The target was an acetyltransferase (GNAT) family protein from Albibacterium.

Target sequence: MKIAFITADETLHLRSLQLRDGWELERCRFDSDEIEGAFHLAQINDDEVVCVLSLHPQGYEGLQGEGFQLRGMATHPHYYKKGLGKSLIEFAIQDLKSKGVDYIWCNARRNAYLFYEKMGFKYMSDEFEIPTAGPHRKMYLLLSV

Starting minibinder: QPFTLEELLALFRQYLDELARSGRPPRLVAPGERSLEEAKAAGRTSKNPEVRTLYYEFSRDLWALRRALRRAR

Computed backbone of the complex, before any changes:
Amino acid sequence: MKIAFITADETLHLRSLQLRDGWELERCRFDSDEIEGAFHLAQINDDEVVCVLSLHPQGYEGLQGEGFQLRGMATHPHYYKKGLGKSLIEFAIQDLKSKGVDYIWCNARRNAYLFYEKMGFKYMSDEFEIPTAGPHRKMYLLLSV
Amino acid sequence: QPFTLEELLALFRQYLDELARSGRPPRLVAPGERSLEEAKAAGRTSKNPEVRTLYYEFSRDLWALRRALRRAR
């Protein structure tokens, strides 16, 4: 099992499977996947992408400084409960800290609230609905202490 | 004409170094008048994991450097 940078295209299968209920892959792209500074990470097992996330240099107006949005977090069902998502986010946190980034934020799905809380993320909104994706809350993690 | 790993490494390092030193985007061309934007695209879409890693590290370093330059103004 190894963490690697991948292309946006290589994220699409897991986004489709886990976040979009099997949508056509091209519909699973984010508008910001290819903006400067955006990157995509995966856990790779024997050439198979088994966990993904993306970091986009897009801030949140209510937070000071400059931040990255974490999007598209997805783990292949056969690899649940192995700490892959945690390891991937920890890698991203250390990398962004080393670059002087002030925070990470996300729209967390309801079934992931506790996962992000355990990693130190805080809530910054009430629950809201994202069409086709369900209930979410905005969460953030400050990187500059 | 394709970029070698060594060409991309040298070009990306030179770009960052010159931007950091001068505060202004340098005018760099690779041999054969290949642009920085062509080098970025080649890195971003490469099937070679080392080349992709090099590109994404450059992209994040560039973002961080531009942020630092904005704050110094």

All structures and binding outcomes here came from computed predictions, and none was measured.

The first candidate was L19E/T45H/Y56V. On the binder, Leu19 in helix 1 and Thr45 in helix 2 had no steady target contact, while Tyr56 in helix 3 lay against the target's Phe5, Ala38, Phe39 and His40. Predicted binding was improved, and this became the working design. Val56 settled on target Phe5 and Ile6, His45 hydrogen-bonded to target Asp9, and Glu19 found no partner. Binder Arg52 gained packing against target Glu10, although binder Thr53, Ser59 and Asp61 each lost a contact. The smaller valine may have let the helices seat differently, but the credit could not be assigned to one mutation.

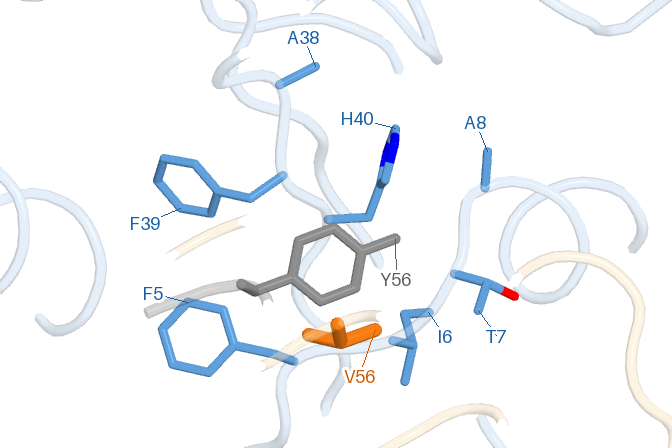
Y56V is shown with the old side chain in gray, the new one in orange, and target residues including Phe5, Ile6 and Phe39 in blue. Only one of the repeated predictions is pictured each time, with dashes for its possible hydrogen bonds; the discussion ignores those that don't recur across predictions.

R66Y/R70F replaced two arginines in helix 3. Arg66 had formed a salt bridge with target Glu36, and Arg70 had only grazed target Glu36 and Glu66. Computed binding went down sharply, and the mutations were dropped. The binder could no longer be placed reliably, possibly because neutral rings could not supply the positive charge that suited these glutamates.

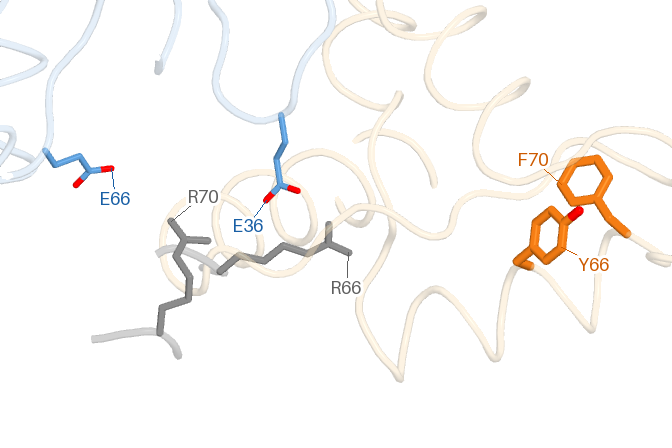
R66Y/R70F is overlaid on the earlier pose beside target Glu36 and Glu66.

R60L/R71Q changed two other arginines on that helix. Arg60 had rested on target Phe5 and Phe39 and paired with Asp95, despite the like charge of target Lys99 nearby, while Arg71 had paired with target Glu66. The result was a large predicted loss, with no dependable model of the complex. Leucine could mimic the nonpolar stem of arginine but not its charged tip, so the missing salt bridges were a plausible cause.

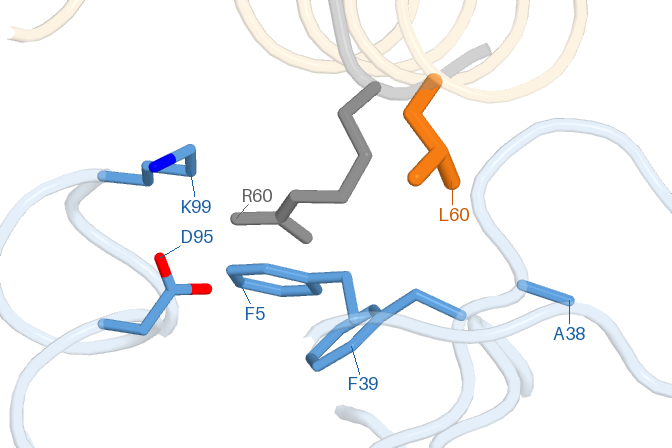
R60L is superimposed on the earlier pose near target Phe5, Phe39, Asp95 and Lys99.

In R44L/Y55W/R66H, all three original residues had engaged acidic side chains. Arg44 in helix 2 had a salt bridge to target Glu34, Tyr55 in helix 3 hydrogen-bonded to the same glutamate, and Arg66 paired with target Glu36. This candidate was predicted to bind far worse. Leu44 only brushed target Thr7, Trp55 had no lasting contact, and His66 made a hydrogen bond to Glu36. Binder His45 picked up a hydrogen bond to Glu34, but such bonds apparently could not replace the charge pairs.

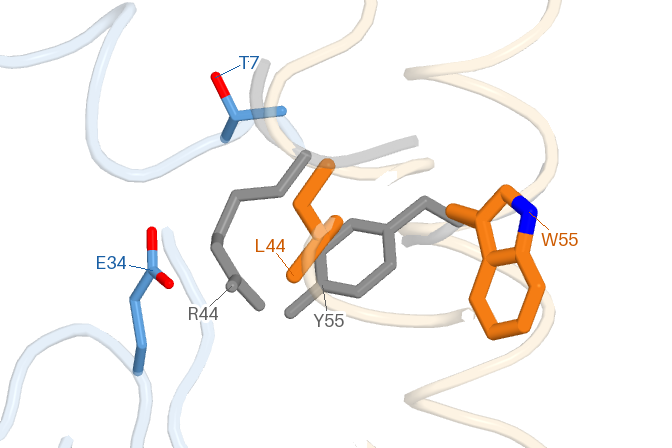
R44L and Y55W appear with target Thr7 and Glu34.

R60W/W63Y/R71H removed the arginines that paired with target Asp95 and Glu66. It also replaced Trp63 in helix 3, which had lain across the target's Glu36, Gly37, Phe68, Lys99 and Val101. Predicted binding was reduced. The binder shifted, putting Trp60 on target Phe68, Lys99 and Val101, while Tyr63 touched target Glu36, Gly37 and Pro57 and hydrogen-bonded to Glu66. The new contacts probably did not make up for the lost salt bridges and the broken bond from binder His45 to target Asp9.

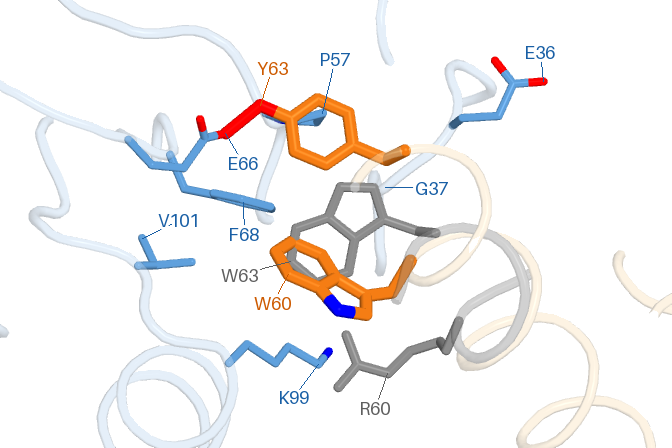
R60W and W63Y are drawn among target Glu36, Pro57, Glu66, Phe68, Lys99 and Val101.

Next came S59F/R60K/R67Y, all in helix 3. Ser59 had skimmed target Ala38, and Arg60 had spanned target Phe5, Phe39 and Asp95. Arg67 had paired with target Glu66 and hydrogen-bonded to the backbone of target Lys99 and Gly100. Computed binding fell steeply, and no trustworthy pose emerged. Keeping a positive charge at position 60 was not enough here, perhaps because tyrosine could not reproduce the bonds of Arg67 or because Phe59 crowded the interface.

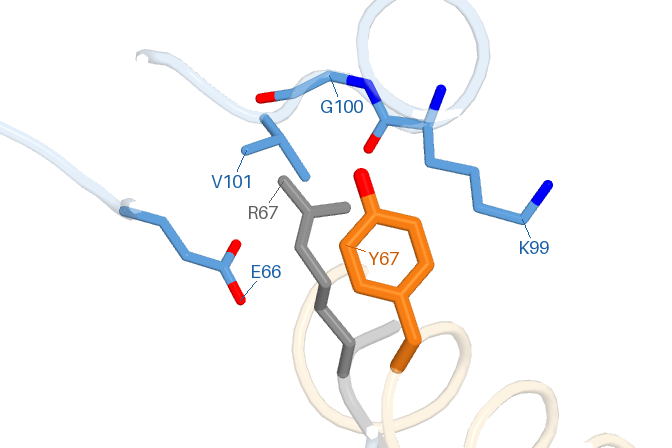
R67Y is laid over the earlier pose next to target Glu66, Lys99 and Gly100.

R52Y/S59M/R71K altered Arg52 in helix 3, which had leaned on target Thr7 and formed a salt bridge with Glu10. Ser59 had sat at the edge of target Ala38, and Arg71 had paired with target Glu66. Predicted binding was greatly reduced, leaving the binder's position uncertain. Losing the partner for Glu10 was one likely factor, though the longer side chain at position 59 could also have interfered.

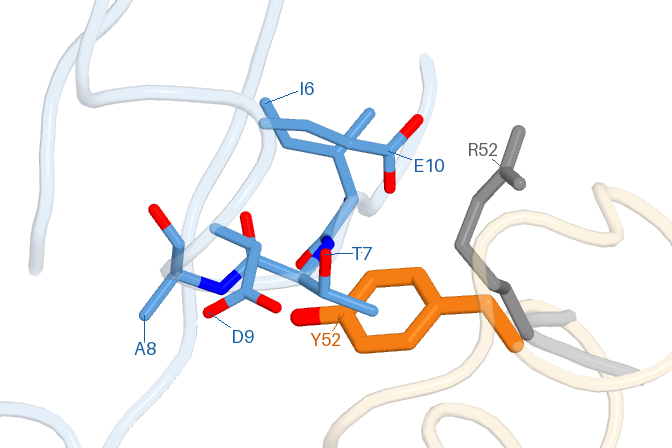
R52Y is mapped onto the earlier pose alongside target Thr7, Asp9 and Glu10.

R52Y/Y55R/R60L changed the residues that had bonded to target Glu10, Glu34 and Asp95, respectively. It was predicted to bind much worse and gave no reliable complex. An arginine at position 55 might in principle have paired with Glu34, but it did not rescue the combination, which suggested that the placement of each charge mattered.

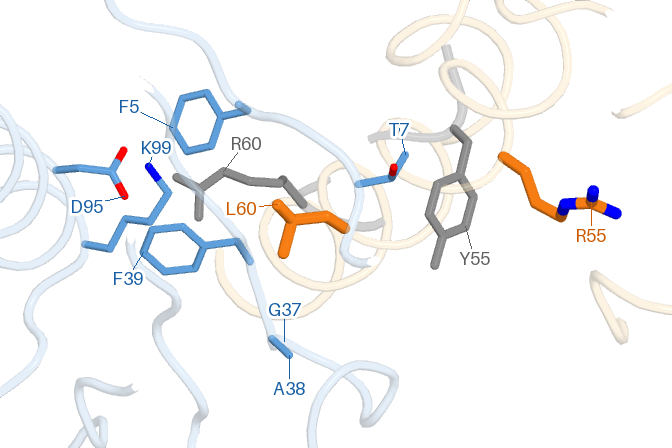
R60L and Y55R are overlaid on the earlier pose with target Phe5, Thr7, Phe39 and Asp95.

L8F/D61E involved Leu8 in helix 1 and Asp61 in helix 3, neither of which steadily touched the target in the working design. Computed binding went up, and both mutations were carried forward. The new residues made no steady contact either. Binder Arg67 gained packing against target Lys99 and lost its hydrogen bond to the backbone of target Gly100, but these small changes did not explain the gain.

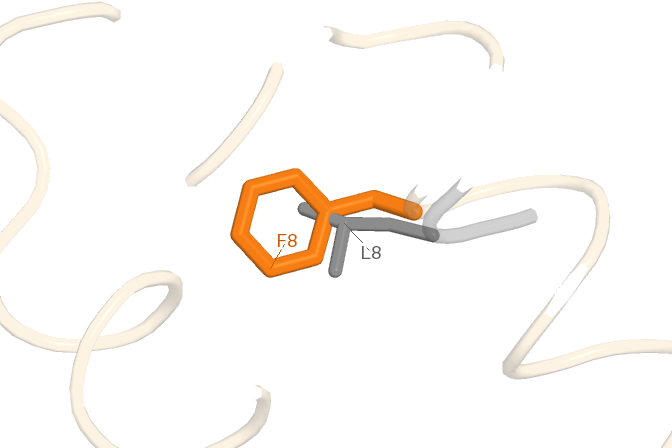
L8F is shown on the binder, with no target residue close enough to draw.

R66M/R67D replaced neighboring arginines, the first paired with target Glu36 and the second with target Glu66 and the Lys99 backbone. A large predicted loss followed, with no convincing placement of the binder. Methionine removed one positive charge and aspartate reversed the other, probably turning attraction to Glu66 into repulsion.

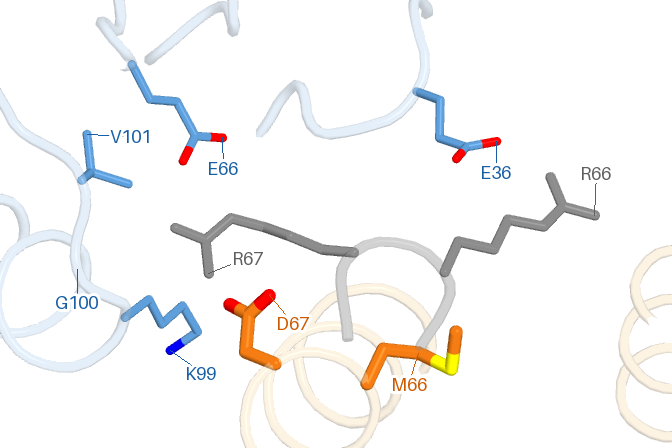
R66M/R67D is superimposed on the earlier pose near target Glu36, Glu66 and Lys99.

E33G/L36M/V51I changed binder Glu33 in a loop, Leu36 in helix 2 and Val51 in helix 3, all without steady target contacts. This candidate was predicted to bind better and became the working design. None of the new side chains engaged the target, but binder Arg70 now formed a salt bridge with target Glu36. A more flexible loop, altered internal packing or one less negative charge might have helped indirectly.

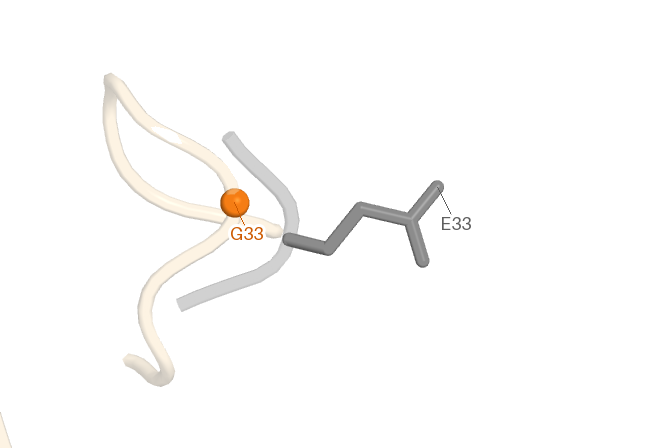
E33G is shown with no target residue within drawing distance.

W63F/R66K exchanged the tryptophan lying on target Glu36, Gly37, Phe68 and Lys99, together with an arginine paired with Glu36. Computed binding went down, so the working design stayed as it was. Lys66 preserved the salt bridge, and Phe63 kept the same neighbors except Lys99. Elsewhere, binder Arg60 lost its packing on target Phe39, and binder Arg70 lost its bridge to Glu36. The smaller ring may have covered this patch less fully, although the lysine could have contributed too.

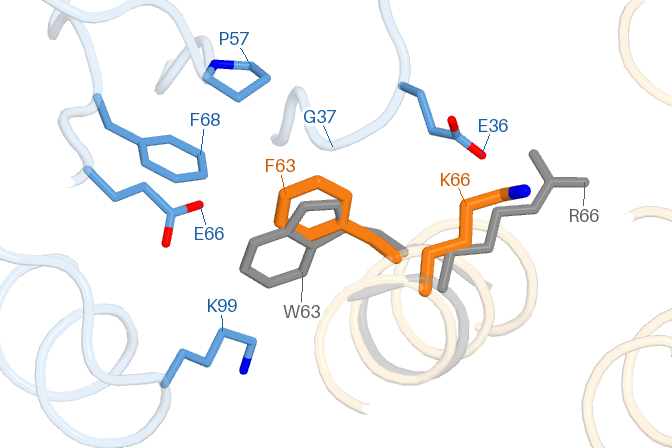
W63F/R66K appears with target Glu36, Gly37, Phe68 and Lys99.

V56Y/R60P restored the starting tyrosine where valine now touched target Phe5, Ile6 and Thr7, and replaced the arginine spanning target Phe5, Phe39 and Asp95. Predicted binding was severely reduced, and the pose was unresolved. Proline lacks the backbone hydrogen that a helix needs, so it probably distorted helix 3 besides removing the salt bridge. The effect of the tyrosine could not be separated out.

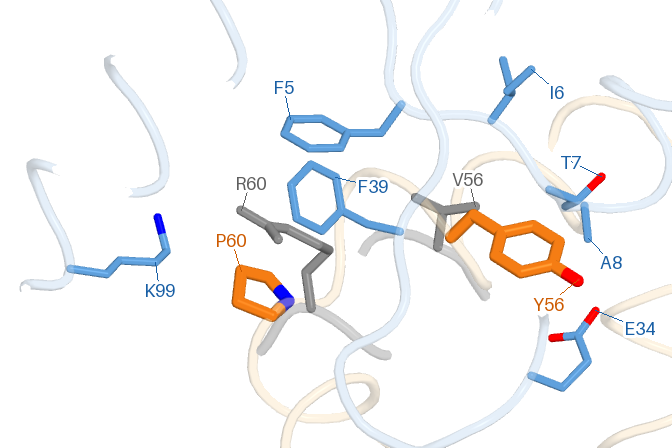
V56Y/R60P is laid over the earlier pose beside target Phe5, Ile6, Thr7 and Phe39.

R44M/H45S/T53Q changed the helix 2 residues bonded to target Glu34 and Asp9, plus Thr53 in helix 3, which had no steady contact. The predicted loss was large. Met44 only grazed target Thr7 and Glu34, Ser45 lost hold of Asp9, and Gln53 just reached target Phe5. Binder Arg52 and Val56 also lost some packing, hinting that the polar bonds from helix 2 helped seat this end of the interface.

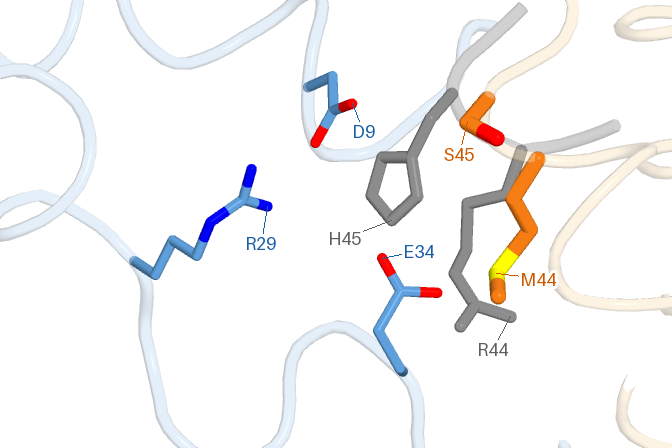
R44M and H45S are drawn with target Asp9, Arg29 and Glu34.

In R44T/R71N, the first arginine had paired with target Glu34, while the second by now made only glancing contact with target Glu66. Computed binding dropped heavily. Thr44 touched target Thr7, Asp9 and Glu34 only lightly, Asn71 had no steady partner, and binder Arg70 lost its bridge to target Glu36. Since Arg71 had been doing little, the missing salt bridge at position 44 seemed the likelier cause.

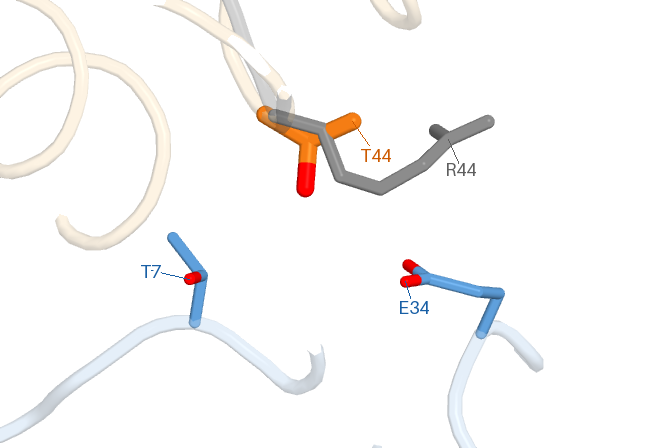
R44T is shown next to target Thr7 and Glu34.

R44T/W63H combined the same replacement of the partner for target Glu34 with a change to the tryptophan covering target Glu36, Gly37, Phe68 and Lys99. It was predicted to bind far worse, with no credible bound arrangement. Histidine is smaller and more polar than tryptophan, so two separate anchors may have weakened at once.

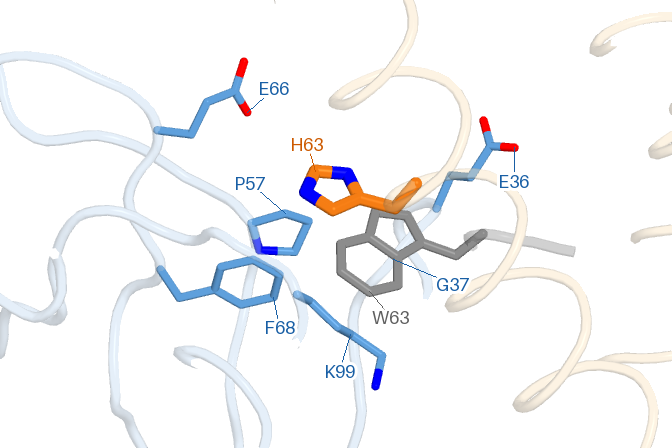
W63H appears among target Glu36, Gly37, Phe68 and Lys99.

R44M/H45L/R71H replaced the side chains that made the salt bridge to target Glu34, the hydrogen bond to target Asp9 and the faint contact with target Glu66. Predicted binding was strongly reduced, and the binder had no well-defined position. Methionine and leucine could not supply those polar bonds, which probably left helix 2 poorly matched to the acidic surface opposite it.

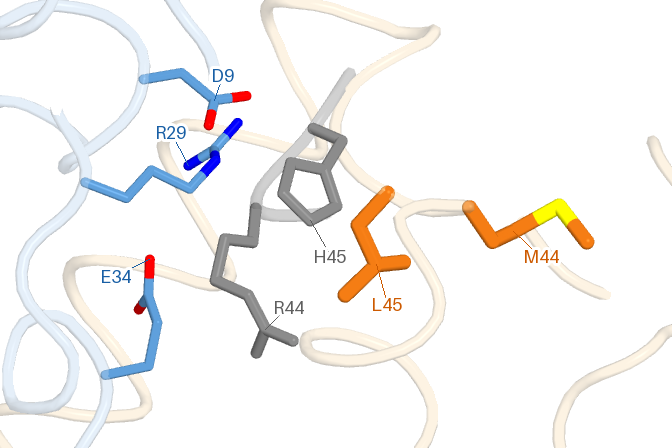
R44M and H45L are overlaid on the earlier pose near target Asp9, Arg29 and Glu34.

R60V/R67Y/R71K changed three arginines along helix 3. Arg60 had contacted target Phe5, Phe39 and Asp95, Arg67 had held target Glu66 and the Lys99 backbone, and Arg71 had brushed Glu66. Computed binding went far down, without a reliable pose. Neither valine nor tyrosine could form the original salt bridges, and keeping a charge at the peripheral position 71 apparently did not compensate.

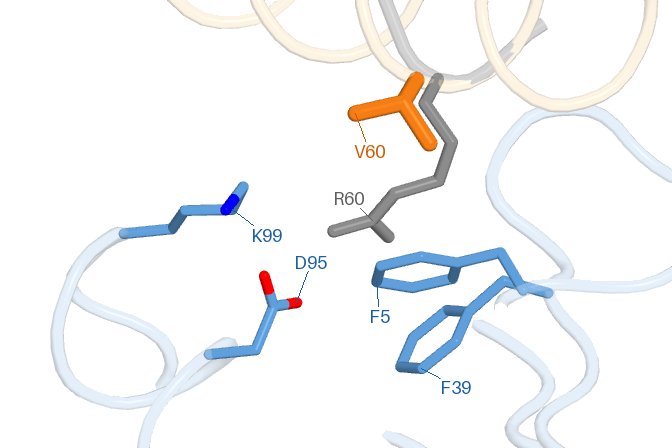
R60V is mapped onto the earlier pose with target Phe5, Phe39, Asp95 and Lys99.

The best design overall combined L19E/T45H/Y56V, L8F/D61E and E33G/L36M/V51I. It was predicted to bind far better than the starting minibinder, and its interface was modelled with confidence.

Final sequence: QPFTLEEFLALFRQYLDEEARSGRPPRLVAPGGRSMEEAKAAGRHSKNPEIRTLYVEFSRELWALRRALRRAR

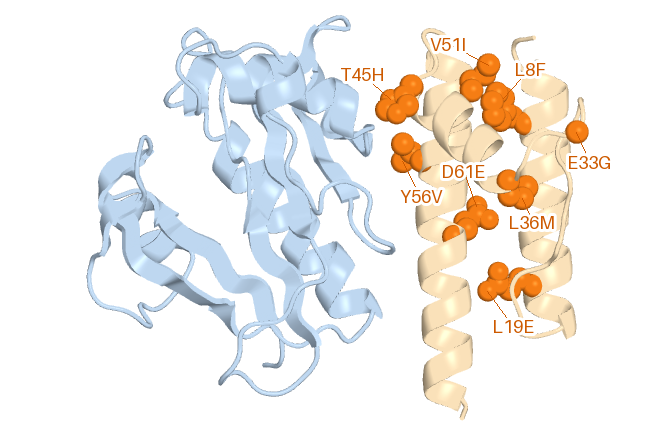
The whole final complex is shown with the target in pale blue, the binder in pale orange and the side chains that differ from the start as orange spheres.

The predictions favored a binder that met this target's acidic residues with well-placed arginines: Arg44 for target Glu34, Arg52 for target Glu10, Arg60 for target Asp95, Arg66 and Arg70 for target Glu36, and Arg67 for target Glu66. Several offered more than charge, since Arg60 also lay on target Phe5 and Phe39 and Arg67 bonded to the target backbone. The favored design also had a hydrogen-bonding histidine at position 45 facing target Asp9, a compact valine at 56 against target Phe5, Ile6 and Thr7, and a broad tryptophan at 63 over target Gly37 and Phe68.

The changes to avoid, by these predictions, were neutral or acidic replacements for the salt-bridging arginines, smaller rings at position 63 and proline within helix 3. Every candidate that altered binder Arg44, Arg52, Arg60, Trp63, Arg66 or Arg67 gave a predicted loss, although each carried several mutations, so the importance of any single position remained an inference. The predicted gains came from candidates that kept those residues and changed positions beside them or away from the interface.